# Fitting an antibody to the molybdopterin synthase sulfur carrier subunit

An exposed hydrophobic surface poses a problem of fit: a binder must cover its nonpolar side chains while leaving the backbone groups among them with hydrogen-bond partners. The molybdopterin synthase sulfur carrier subunit from Pseudidiomarina presented such a surface, rich in phenylalanine and spread over strands and loops. The binder was an antibody Fv.

Target sequence: MVKVKFFAALRERLNCAELTLDCGPNETLATLRARLVDLHPSWQTELHDKDVLCAKNFSFCGWQDRVSAGDELAFFPPVTGG

Starting antibody: VH: EVQLVQSGAELKKPGESLKISCKASGYSFTSYFIVWVRQMPGEGLEWMGSIFPYNGLIRYSLSFEGRVTFSVDKSTTTAYLQWSSLKVSDSAIYYCARLLIDEDGVFYLDPWGQGTLVTVSS VL: DIVMTQSPSSLSASVGDRVTITCRASQSIDISLNWYQQKPGKAPKVLIYAADNLQSGIPSRFSGSGSGSHFTLTISSLQPEDFATYYCQESGKYDHSTFGQGTKVEIK

Here is the predicted structure of the unmutated complex.
């Protein structure tokens, strides 16, 4: 199982602070994002179409990085200025 | 031991270019943003912007966009702050710092480099 | 833009005193507030992150509290090495942050 957290405006726009997902074989941040949008089609704009930043286990990472069972993922909205 | 070591103090004239460095060690350089912070003489701390060494993603604060350039060299784990044409108003101490995330998605800076004093005078 | 206002701007205190510094945000920032200490001629260092989490290696006399728009840093018994300037920082975003103007703590 993988824990997924959404922060800041992303949390509000998705109306979701966190969820858990089972981990697929050869899972990446990108495949996990696609699965989240499959489960929540209304999230396409916020998660896929925007420059969302991702982190794995409190380190920033890229979309091609691997995801393993027990990982905690965090997603942050693309923001500038205050 | 996680460290950020910055290049030494600079004395420059207006119109000159400058590139200062921030050498990171003791951690995975590509896993954390580097943030640049300015401190003008006798004043507080000012966020200049951030760079993500993994892919070179840069975000400048509005006050600094077009005034400075951030870059990284992954092979030497070094971040750079650069001016093409210095002004007297660029006289300040410049810090680099590593951006961490806590469990609640709050960002904080640890560690900081020791700072680079830049003095620009005619 | 979020404005961070610290109070007081400076204070004088004796060793052993309890010191309280406040930081107010112009809008709610939940718990996205950090505290840094800067000694003269030195880089800042983080004391408290996410309102109340004590950074590893920082003495337990430092504590933070608050949420929303009102936050406090407390030094329960001021020590000689605590004379410094303290900054709060709003930091809910990876690409932008605002620091308070600082609070200088001086020895009486």
């Amino acid at each position: 199982m993988v824990k997924v957290k959404f922060f800041a405006a992303l949390r509000e726009r998705l109306n979701c602070a966190e969820l858990t997902l089972d981990c697929g074989p050869n899972e990446t941040l990108a495949t996990l994002r696609a699965r989240l949008v499959d489960l929540h089609p209304s999230w396409q704009t916020e998660l896929h179409d925007k420059d969302v930043l991702c982190a794995k286990n409190f380190s920033f990472c890229g979309w091609q990085d691997r995801v393993s069972a027990g990982d905690e993922l965090a997603f942050f909205p693309p923001v500038t200025g205050g | 031991e996680v460290q950020l070591v910055q290049s030494g103090a600079e004395l420059k004239k207006p119109g000159e270019s400058l590139k200062i460095s921030c050498k990171a060690s003791g951690y995975s350089f590509t896993s954390y943003f580097i943030v640049w912070v300015r401190q003008m003489p006798g004043e507080g701390l000012e966020w200049m912007g951030s760079i993500f060494p993994y892919n070179g993603l840069i975000r400048y604060s509005l006050s600094f966009e077009g005034r400075v350039t951030f870059s990284v060299d992954k092979s030497t784990t070094t971040a750079y702050l650069q001016w093409s044409s210095l002004k007297v108003s660029d006289s300040a101490i410049y810090y680099c710092a590593r951006l961490l995330i806590d469990e609640d998605g709050v960002f904080y800076l640890d560690p900081w480099g020791q700072g680079t004093l830049v003095t620009v005078s005619s | 833009d979020i404005v961070m206002t610290q109070s007081p701007s400076s204070l004088s205190a004796s060793v052993g005193d309890r010191v309280t510094i406040t930081c107010r945000a112009s809008q709610s920032i939940d718990i996205s507030l950090n505290w840094y200490q800067q000694k003269p001629g030195k880089a800042p260092k983080v004391l408290i992150y996410a309102a109340d989490n004590l950074q590893s290696g920082i003495p337990s006399r430092f504590s933070g509290s608050g949420s929303g728009s009102h936050f406090t840093l407390t030094i329960s018994s001021l020590q000689p090495e605590d004379f410094a300037t303290y900054y709060c920082q709003e930091s809910g975003k990876y690409d932008h942050s605002t620091f308070g103007q600082g609070t200088k703590v001086e020895i009486k």

All structures and binding changes were computed, and none was checked by experiment. Residues were numbered sequentially along each chain. Each mutant was made from, and compared with, the best design so far, called the reference.

## 1. Light-chain Y94F/D95E

In the starting antibody, light-chain Tyr94 lay against target Leu53, and Asp95 against target Val79. The calculation neither favored nor disfavored the mutant, so the reference stood. Phe94 made no lasting contact, while the longer Glu95 reached target Thr80. The original contacts may have contributed little at this stage, or the changes may have offset each other.

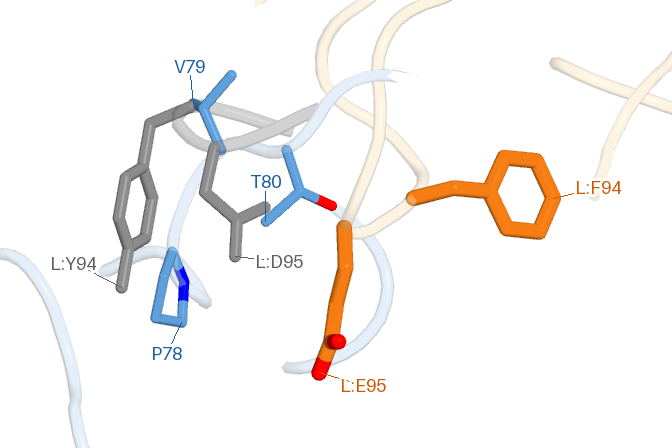
Light-chain Y94F/D95E near target Pro78, Val79 and Thr80, with the old binder laid onto the new pose, old side chains in gray, new ones in orange and target residues in blue. In every panel, a dashed line is a polar contact in that particular model; the text follows the consensus of the predictions, so the two can differ.

## 2. Heavy-chain F52Y/Y54R

Heavy-chain Phe52 touched target Phe60 and Cys61, while Tyr54 met target Gly62 and hydrogen-bonded to Asp65. The mutant was predicted to bind more tightly and became the reference.

Tyr52 covered target Leu53 and Phe60. Arg54 lay along target Cys61 and Gly62 and bonded to the Phe60 backbone, a natural role for a long hydrogen-bond donor. Elsewhere, light-chain Tyr94 gained contact with target Phe76 and a bond to the Pro77 backbone, although heavy-chain Tyr32 lost its bond to target Ser59. The pair probably seated the antibody better as a whole.

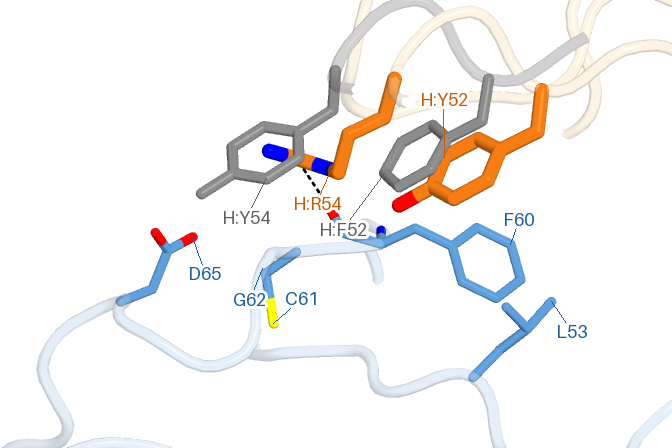
Heavy-chain F52Y/Y54R with target Leu53, Phe60, Cys61, Gly62 and Asp65.

## 3. Heavy-chain F107W and light-chain Y94L

Heavy-chain Phe107 rested on target Phe60 and Phe76. Light-chain Tyr94 spanned target Leu53, Phe76 and Val79 and bonded to the Pro77 backbone. By the model, this mutant was far less likely to bind. Trp107 kept both aromatic partners, but Leu94, shorter and lacking a hydroxyl, only grazed target Leu53 and Val79. Losing the tyrosine was a plausible cause, though the bulkier tryptophan may also have fitted poorly.

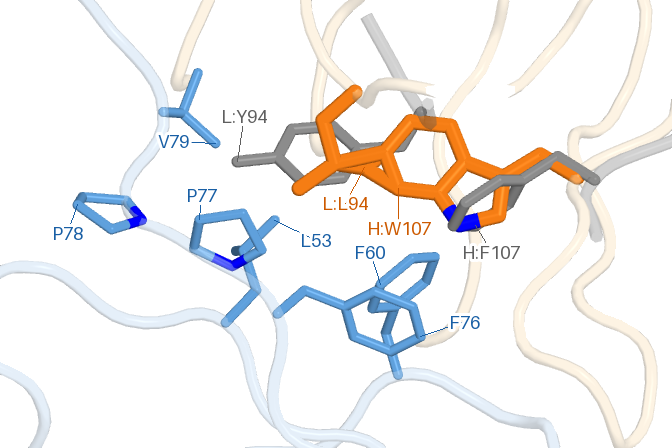
Heavy-chain F107W and light-chain Y94L with target Leu53, Phe60, Phe76, Pro77 and Val79.

## 4. Heavy-chain F33Y/R59W

Heavy-chain Phe33 contacted target Leu53 and Phe60, and Arg59 lay beside target Val79. The substitutions were computed to be strongly unfavorable. The antibody could not be placed reliably, so contacts offered no explanation. A hydroxyl facing nonpolar side chains, or a rigid indole replacing a flexible chain, might have been responsible.

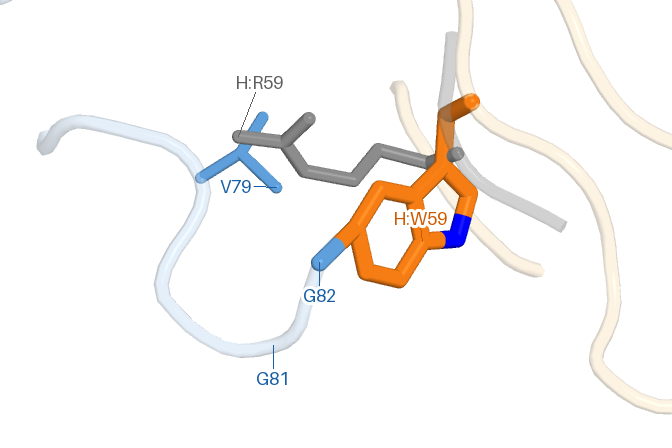
Heavy-chain R59W near target Val79, Gly81 and Gly82.

## 5. Heavy-chain S31W and light-chain D95W

Heavy-chain Ser31 shared a backbone-to-backbone hydrogen bond with target Phe60, while light-chain Asp95 just brushed target Val79. The calculation heavily disfavored the mutant. Its binding geometry was also uncertain, leaving crowding by one or both tryptophans as a conjecture.

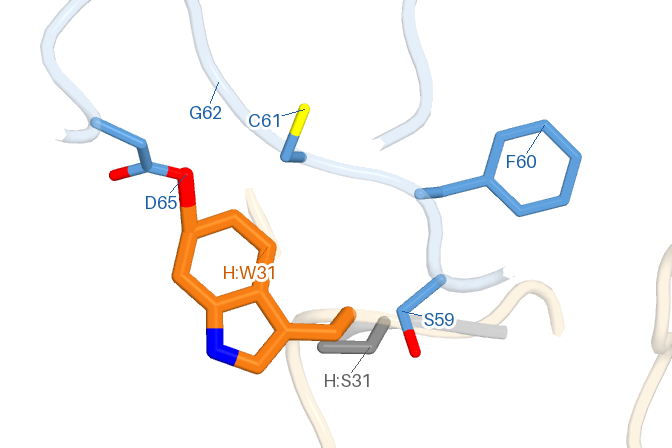
Heavy-chain S31W near target Ser59, Phe60, Cys61, Gly62 and Asp65.

## 6. Heavy-chain R59E and light-chain Y94S

These substitutions replaced heavy-chain Arg59, beside target Val79, and light-chain Tyr94, which touched target Leu53, Phe76 and Val79 and bonded to Pro77. Weaker binding was predicted. Glu59 still met target Val79 and added Thr80, but Ser94 lost steady contact. Serine's hydroxyl presumably could not reach as far as tyrosine's; the effect of the charge reversal could not be separated.

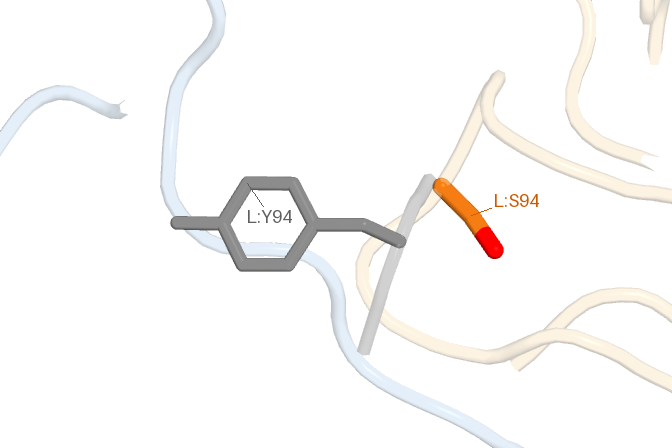
Light-chain Y94S, with the old binder laid onto the new pose and no target residue close enough to draw.

## 7. Heavy-chain Y32R/L57M

Heavy-chain Tyr32 leaned on target Ser59, and Leu57 on target Leu53. The mutant was inferior by the score. Yet Arg32 bonded to target Ser59 and the Phe58 backbone, and Met57 retained its contact, although heavy-chain Arg59 left target Val79. The new bonds may not have repaid the cost of desolvating and immobilizing an arginine.

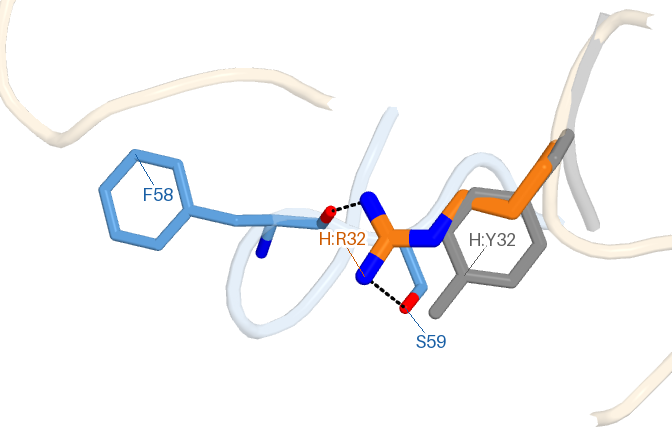
Heavy-chain Y32R with target Phe58 and Ser59.

## 8. Heavy-chain Y32M and light-chain Y94V

Two tyrosines were exchanged: heavy-chain Tyr32, against target Ser59, and light-chain Tyr94, bridging target Leu53, Phe76, Pro77 and Val79. The change was computed to be unfavorable. Met32 preserved its contact, whereas Val94 touched only target Phe60. A short, nonpolar branch apparently could not replace the ring and its hydrogen bond.

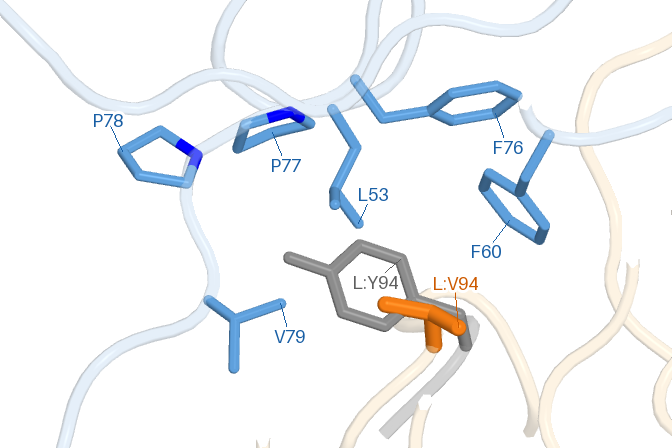
Light-chain Y94V with target Leu53, Phe60, Phe76, Pro77 and Val79.

## 9. Heavy-chain I101M and light-chain K93I

Heavy-chain Ile101 touched target Phe60 and Phe76, while light-chain Lys93 had no regular partner. The model rated the mutant more likely to bind, and it replaced the reference. Met101 kept both phenylalanines and added target Phe58, and Ile93 met target Thr80. Methionine's flexible, polarizable chain suits gaps between aromatic rings, but either substitution could have supplied the gain.

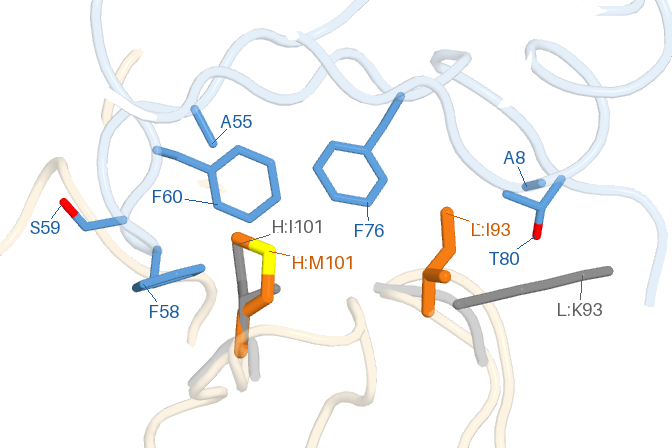
Heavy-chain I101M and light-chain K93I with target Phe58, Phe60, Phe76 and Thr80.

## 10. Heavy-chain Y52R/L57I

Heavy-chain Tyr52 and Leu57 both touched target Leu53, with Tyr52 also covering target Phe60. This mutant was predicted to bind much more weakly. Arg52 traded those contacts for a bond to the target Cys61 backbone, Ile57 disengaged, and heavy-chain Arg54 lost its bond to target Phe60. New backbone bonds elsewhere seemingly could not compensate for the lost hydrophobic cover.

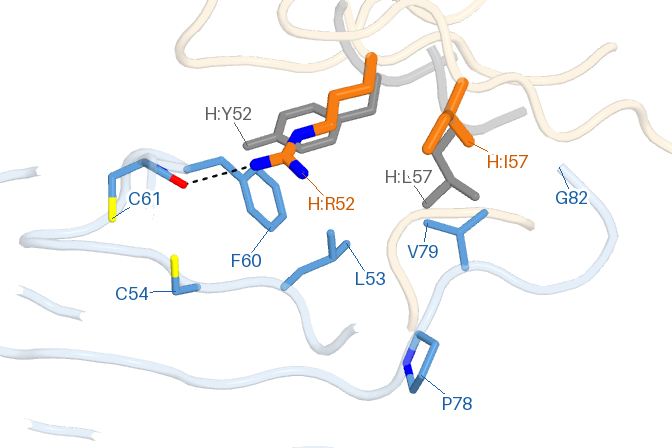
Heavy-chain Y52R/L57I with target Leu53, Phe60 and Cys61.

## 11. Heavy-chain S31V/R59L

In this reference, heavy-chain Ser31 bonded to the target Phe60 backbone through both main chain and side chain; Arg59 adjoined target Val79. The mutant was markedly inferior by the score. Val31 touched target Ser59 and kept only the main-chain bond, while Leu59 stayed against target Val79. Heavy-chain Tyr52 left target Leu53 and Arg54 lost its bond to Phe60, suggesting that the disturbance had spread.

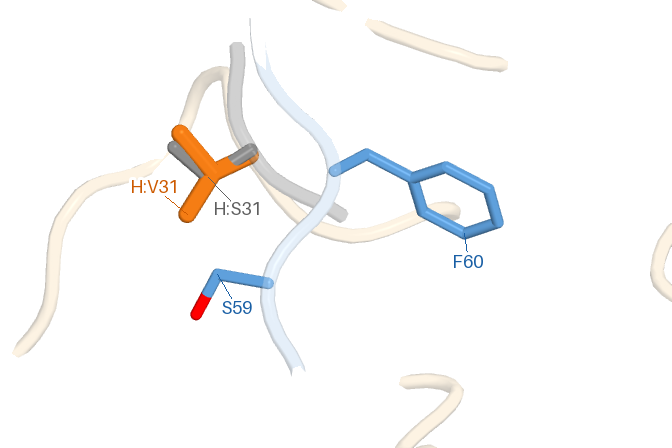
Heavy-chain S31V with target Ser59 and Phe60.

## 12. Heavy-chain Y32W/G105M

Heavy-chain Tyr32 contacted target Ser59, and Gly105 lay at the fringe of target Phe7. The calculation strongly disfavored the pair. Trp32 remained against target Ser59, and Met105 reached target Phe7, Phe58, Ala74 and Phe76, but heavy-chain Met101 lost Phe76. The two methionines may have competed for space, or the loop may have needed glycine's flexibility.

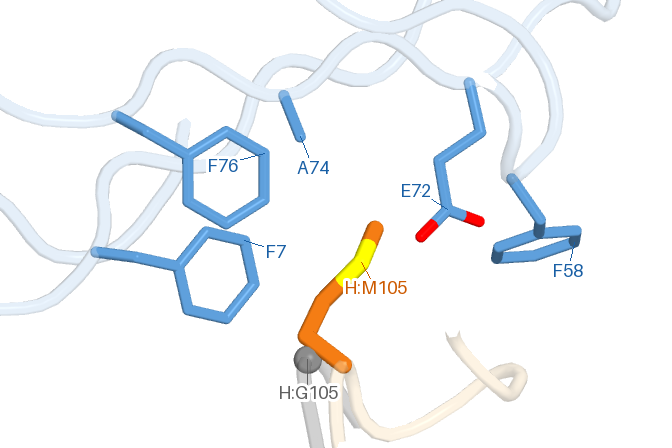
Heavy-chain G105M with target Phe7, Phe58, Ala74 and Phe76.

## 13. Heavy-chain S31K/F33L

Heavy-chain Ser31 bonded to the target Phe60 backbone, while Phe33 covered that residue's ring and target Leu53. Binding was predicted to be far weaker. Lys31 kept the main-chain bond and Leu33 kept both partners, but the antibody shifted. Heavy-chain Arg54 exchanged its bond to target Phe60 for a salt bridge with Asp65. The original pair probably helped set the antibody's position.

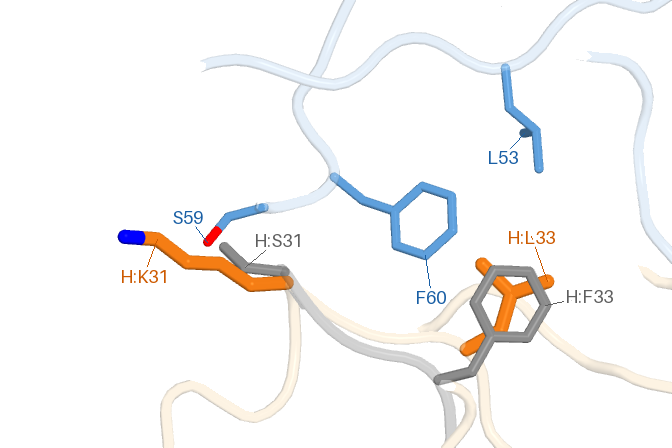
Heavy-chain S31K/F33L with target Leu53, Ser59 and Phe60.

## 14. Heavy-chain Y52F/M101V

Heavy-chain Tyr52 touched target Leu53 and Phe60; Met101 sat among target Phe58, Phe60 and Phe76. By the model, the mutant was less likely to bind. Phe52 lost target Leu53, as did heavy-chain Leu57, and the shorter Val101 no longer reached target Phe60. Both substitutions trimmed side chains and probably loosened the hydrophobic fit.

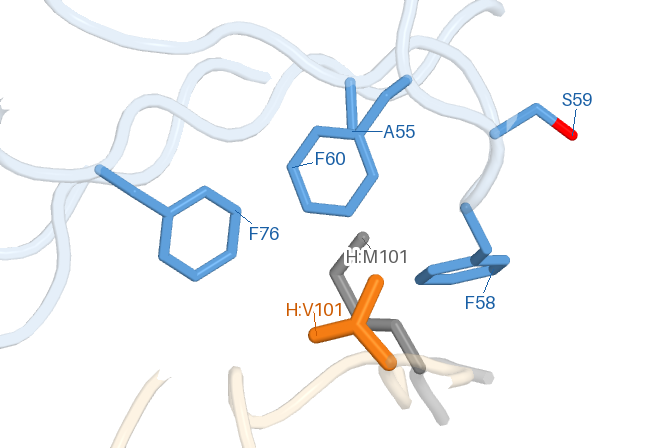
Heavy-chain M101V with target Ala55, Phe58, Phe60 and Phe76.

## 15. Light-chain Q55E/I93Y

Light-chain Gln55 made no persistent contact, and Ile93 touched only target Thr80. The calculation favored the mutant, which became the reference. Glu55 remained unengaged, but Tyr93 spread across target Ala8, Phe76, Pro77, Val79 and Thr80 and bonded to the Pro77 backbone. A broad ring with a polar tip suited this mixed surface and was the likelier contributor, though it was not tested alone.

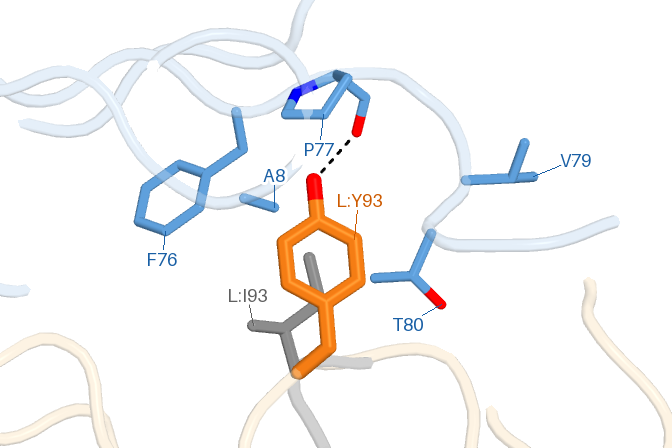
Light-chain I93Y with target Ala8, Phe76, Pro77, Val79 and Thr80.

## 16. Heavy-chain S31G and light-chain Y94R

Heavy-chain Ser31 held its main-chain bond to target Phe60. Light-chain Tyr94 now touched target Leu53 and Pro78 and bonded to the Pro77 and Pro78 backbone. The substitutions were computed to be highly unfavorable. Gly31 kept its bond, but Arg94 found no stable partner, and light-chain Tyr93 lost target Thr80. Length and hydrogen-bond donors apparently did not suffice at position 94, although glycine may also have loosened the heavy-chain loop.

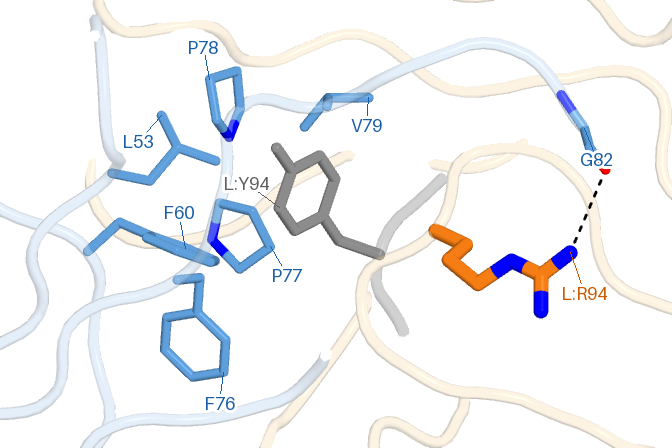
Light-chain Y94R with target Leu53, Phe76, Pro77 and Pro78.

## 17. Heavy-chain N55Y and light-chain Y94I

Heavy-chain Asn55 skimmed target Leu53, while light-chain Tyr94 linked target Leu53 to Pro77 and Pro78. The mutant proved far inferior by the score. Tyr55 only grazed target Cys61, Gly62 and Trp63, and Ile94 touched just target Phe60. Heavy-chain Leu57 left target Leu53, and light-chain Tyr93 lost target Phe76 and its bond to Pro77, suggesting that the adjacent tyrosines had supported each other.

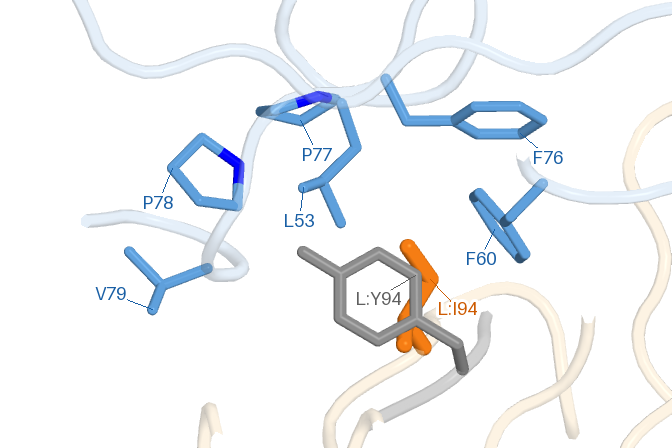
Light-chain Y94I with target Leu53, Phe60, Phe76, Pro77 and Pro78.

## The resulting antibody

Mutant 15 was the best overall, carrying heavy-chain F52Y/Y54R/I101M and light-chain Q55E/K93Y. It was predicted to bind far more tightly than the starting antibody, with a confidently modelled interface.

Final sequence: VH: EVQLVQSGAELKKPGESLKISCKASGYSFTSYFIVWVRQMPGEGLEWMGSIYPRNGLIRYSLSFEGRVTFSVDKSTTTAYLQWSSLKVSDSAIYYCARLLMDEDGVFYLDPWGQGTLVTVSS VL: DIVMTQSPSSLSASVGDRVTITCRASQSIDISLNWYQQKPGKAPKVLIYAADNLESGIPSRFSGSGSGSHFTLTISSLQPEDFATYYCQESGYYDHSTFGQGTKVEIK

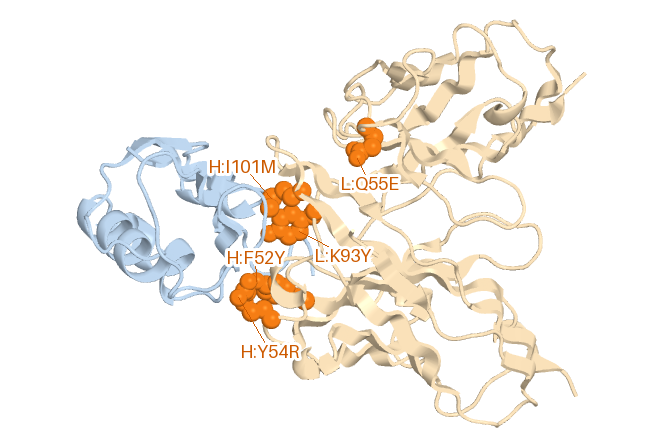
The final complex, with the target in pale blue, the binder in pale orange and side chains that differ from the start as orange spheres.

## What the predictions favored

Because substitutions came in pairs, preferences at single positions remained inferences. The predictions favored aromatic and flexible nonpolar cover for target Leu53, Phe58, Phe60 and Phe76, supplied by heavy-chain Phe33, Tyr52, Leu57, Met101 and Phe107. Around this core, they favored hydrogen bonds to the target backbone: heavy-chain Ser31 and Arg54 to target Phe60, and heavy-chain Glu103 to target Lys5. Heavy-chain Tyr32 and Arg59 flanked target Ser59 and Val79.

At the target loop from Pro77 to Thr80, they favored tyrosines at light-chain positions 93 and 94, combining ring contact with backbone bonding, while the polar light-chain Asp95 and His96 bonded to target Thr80.

The calculations argued against aliphatic, small or charged replacements for light-chain Tyr94, and against replacing heavy-chain Ser31 or Tyr32. Every mutant that introduced tryptophan was strongly disfavored. Extra contacts were also no guide when they came at the expense of the existing hydrophobic cover or backbone hydrogen bonds.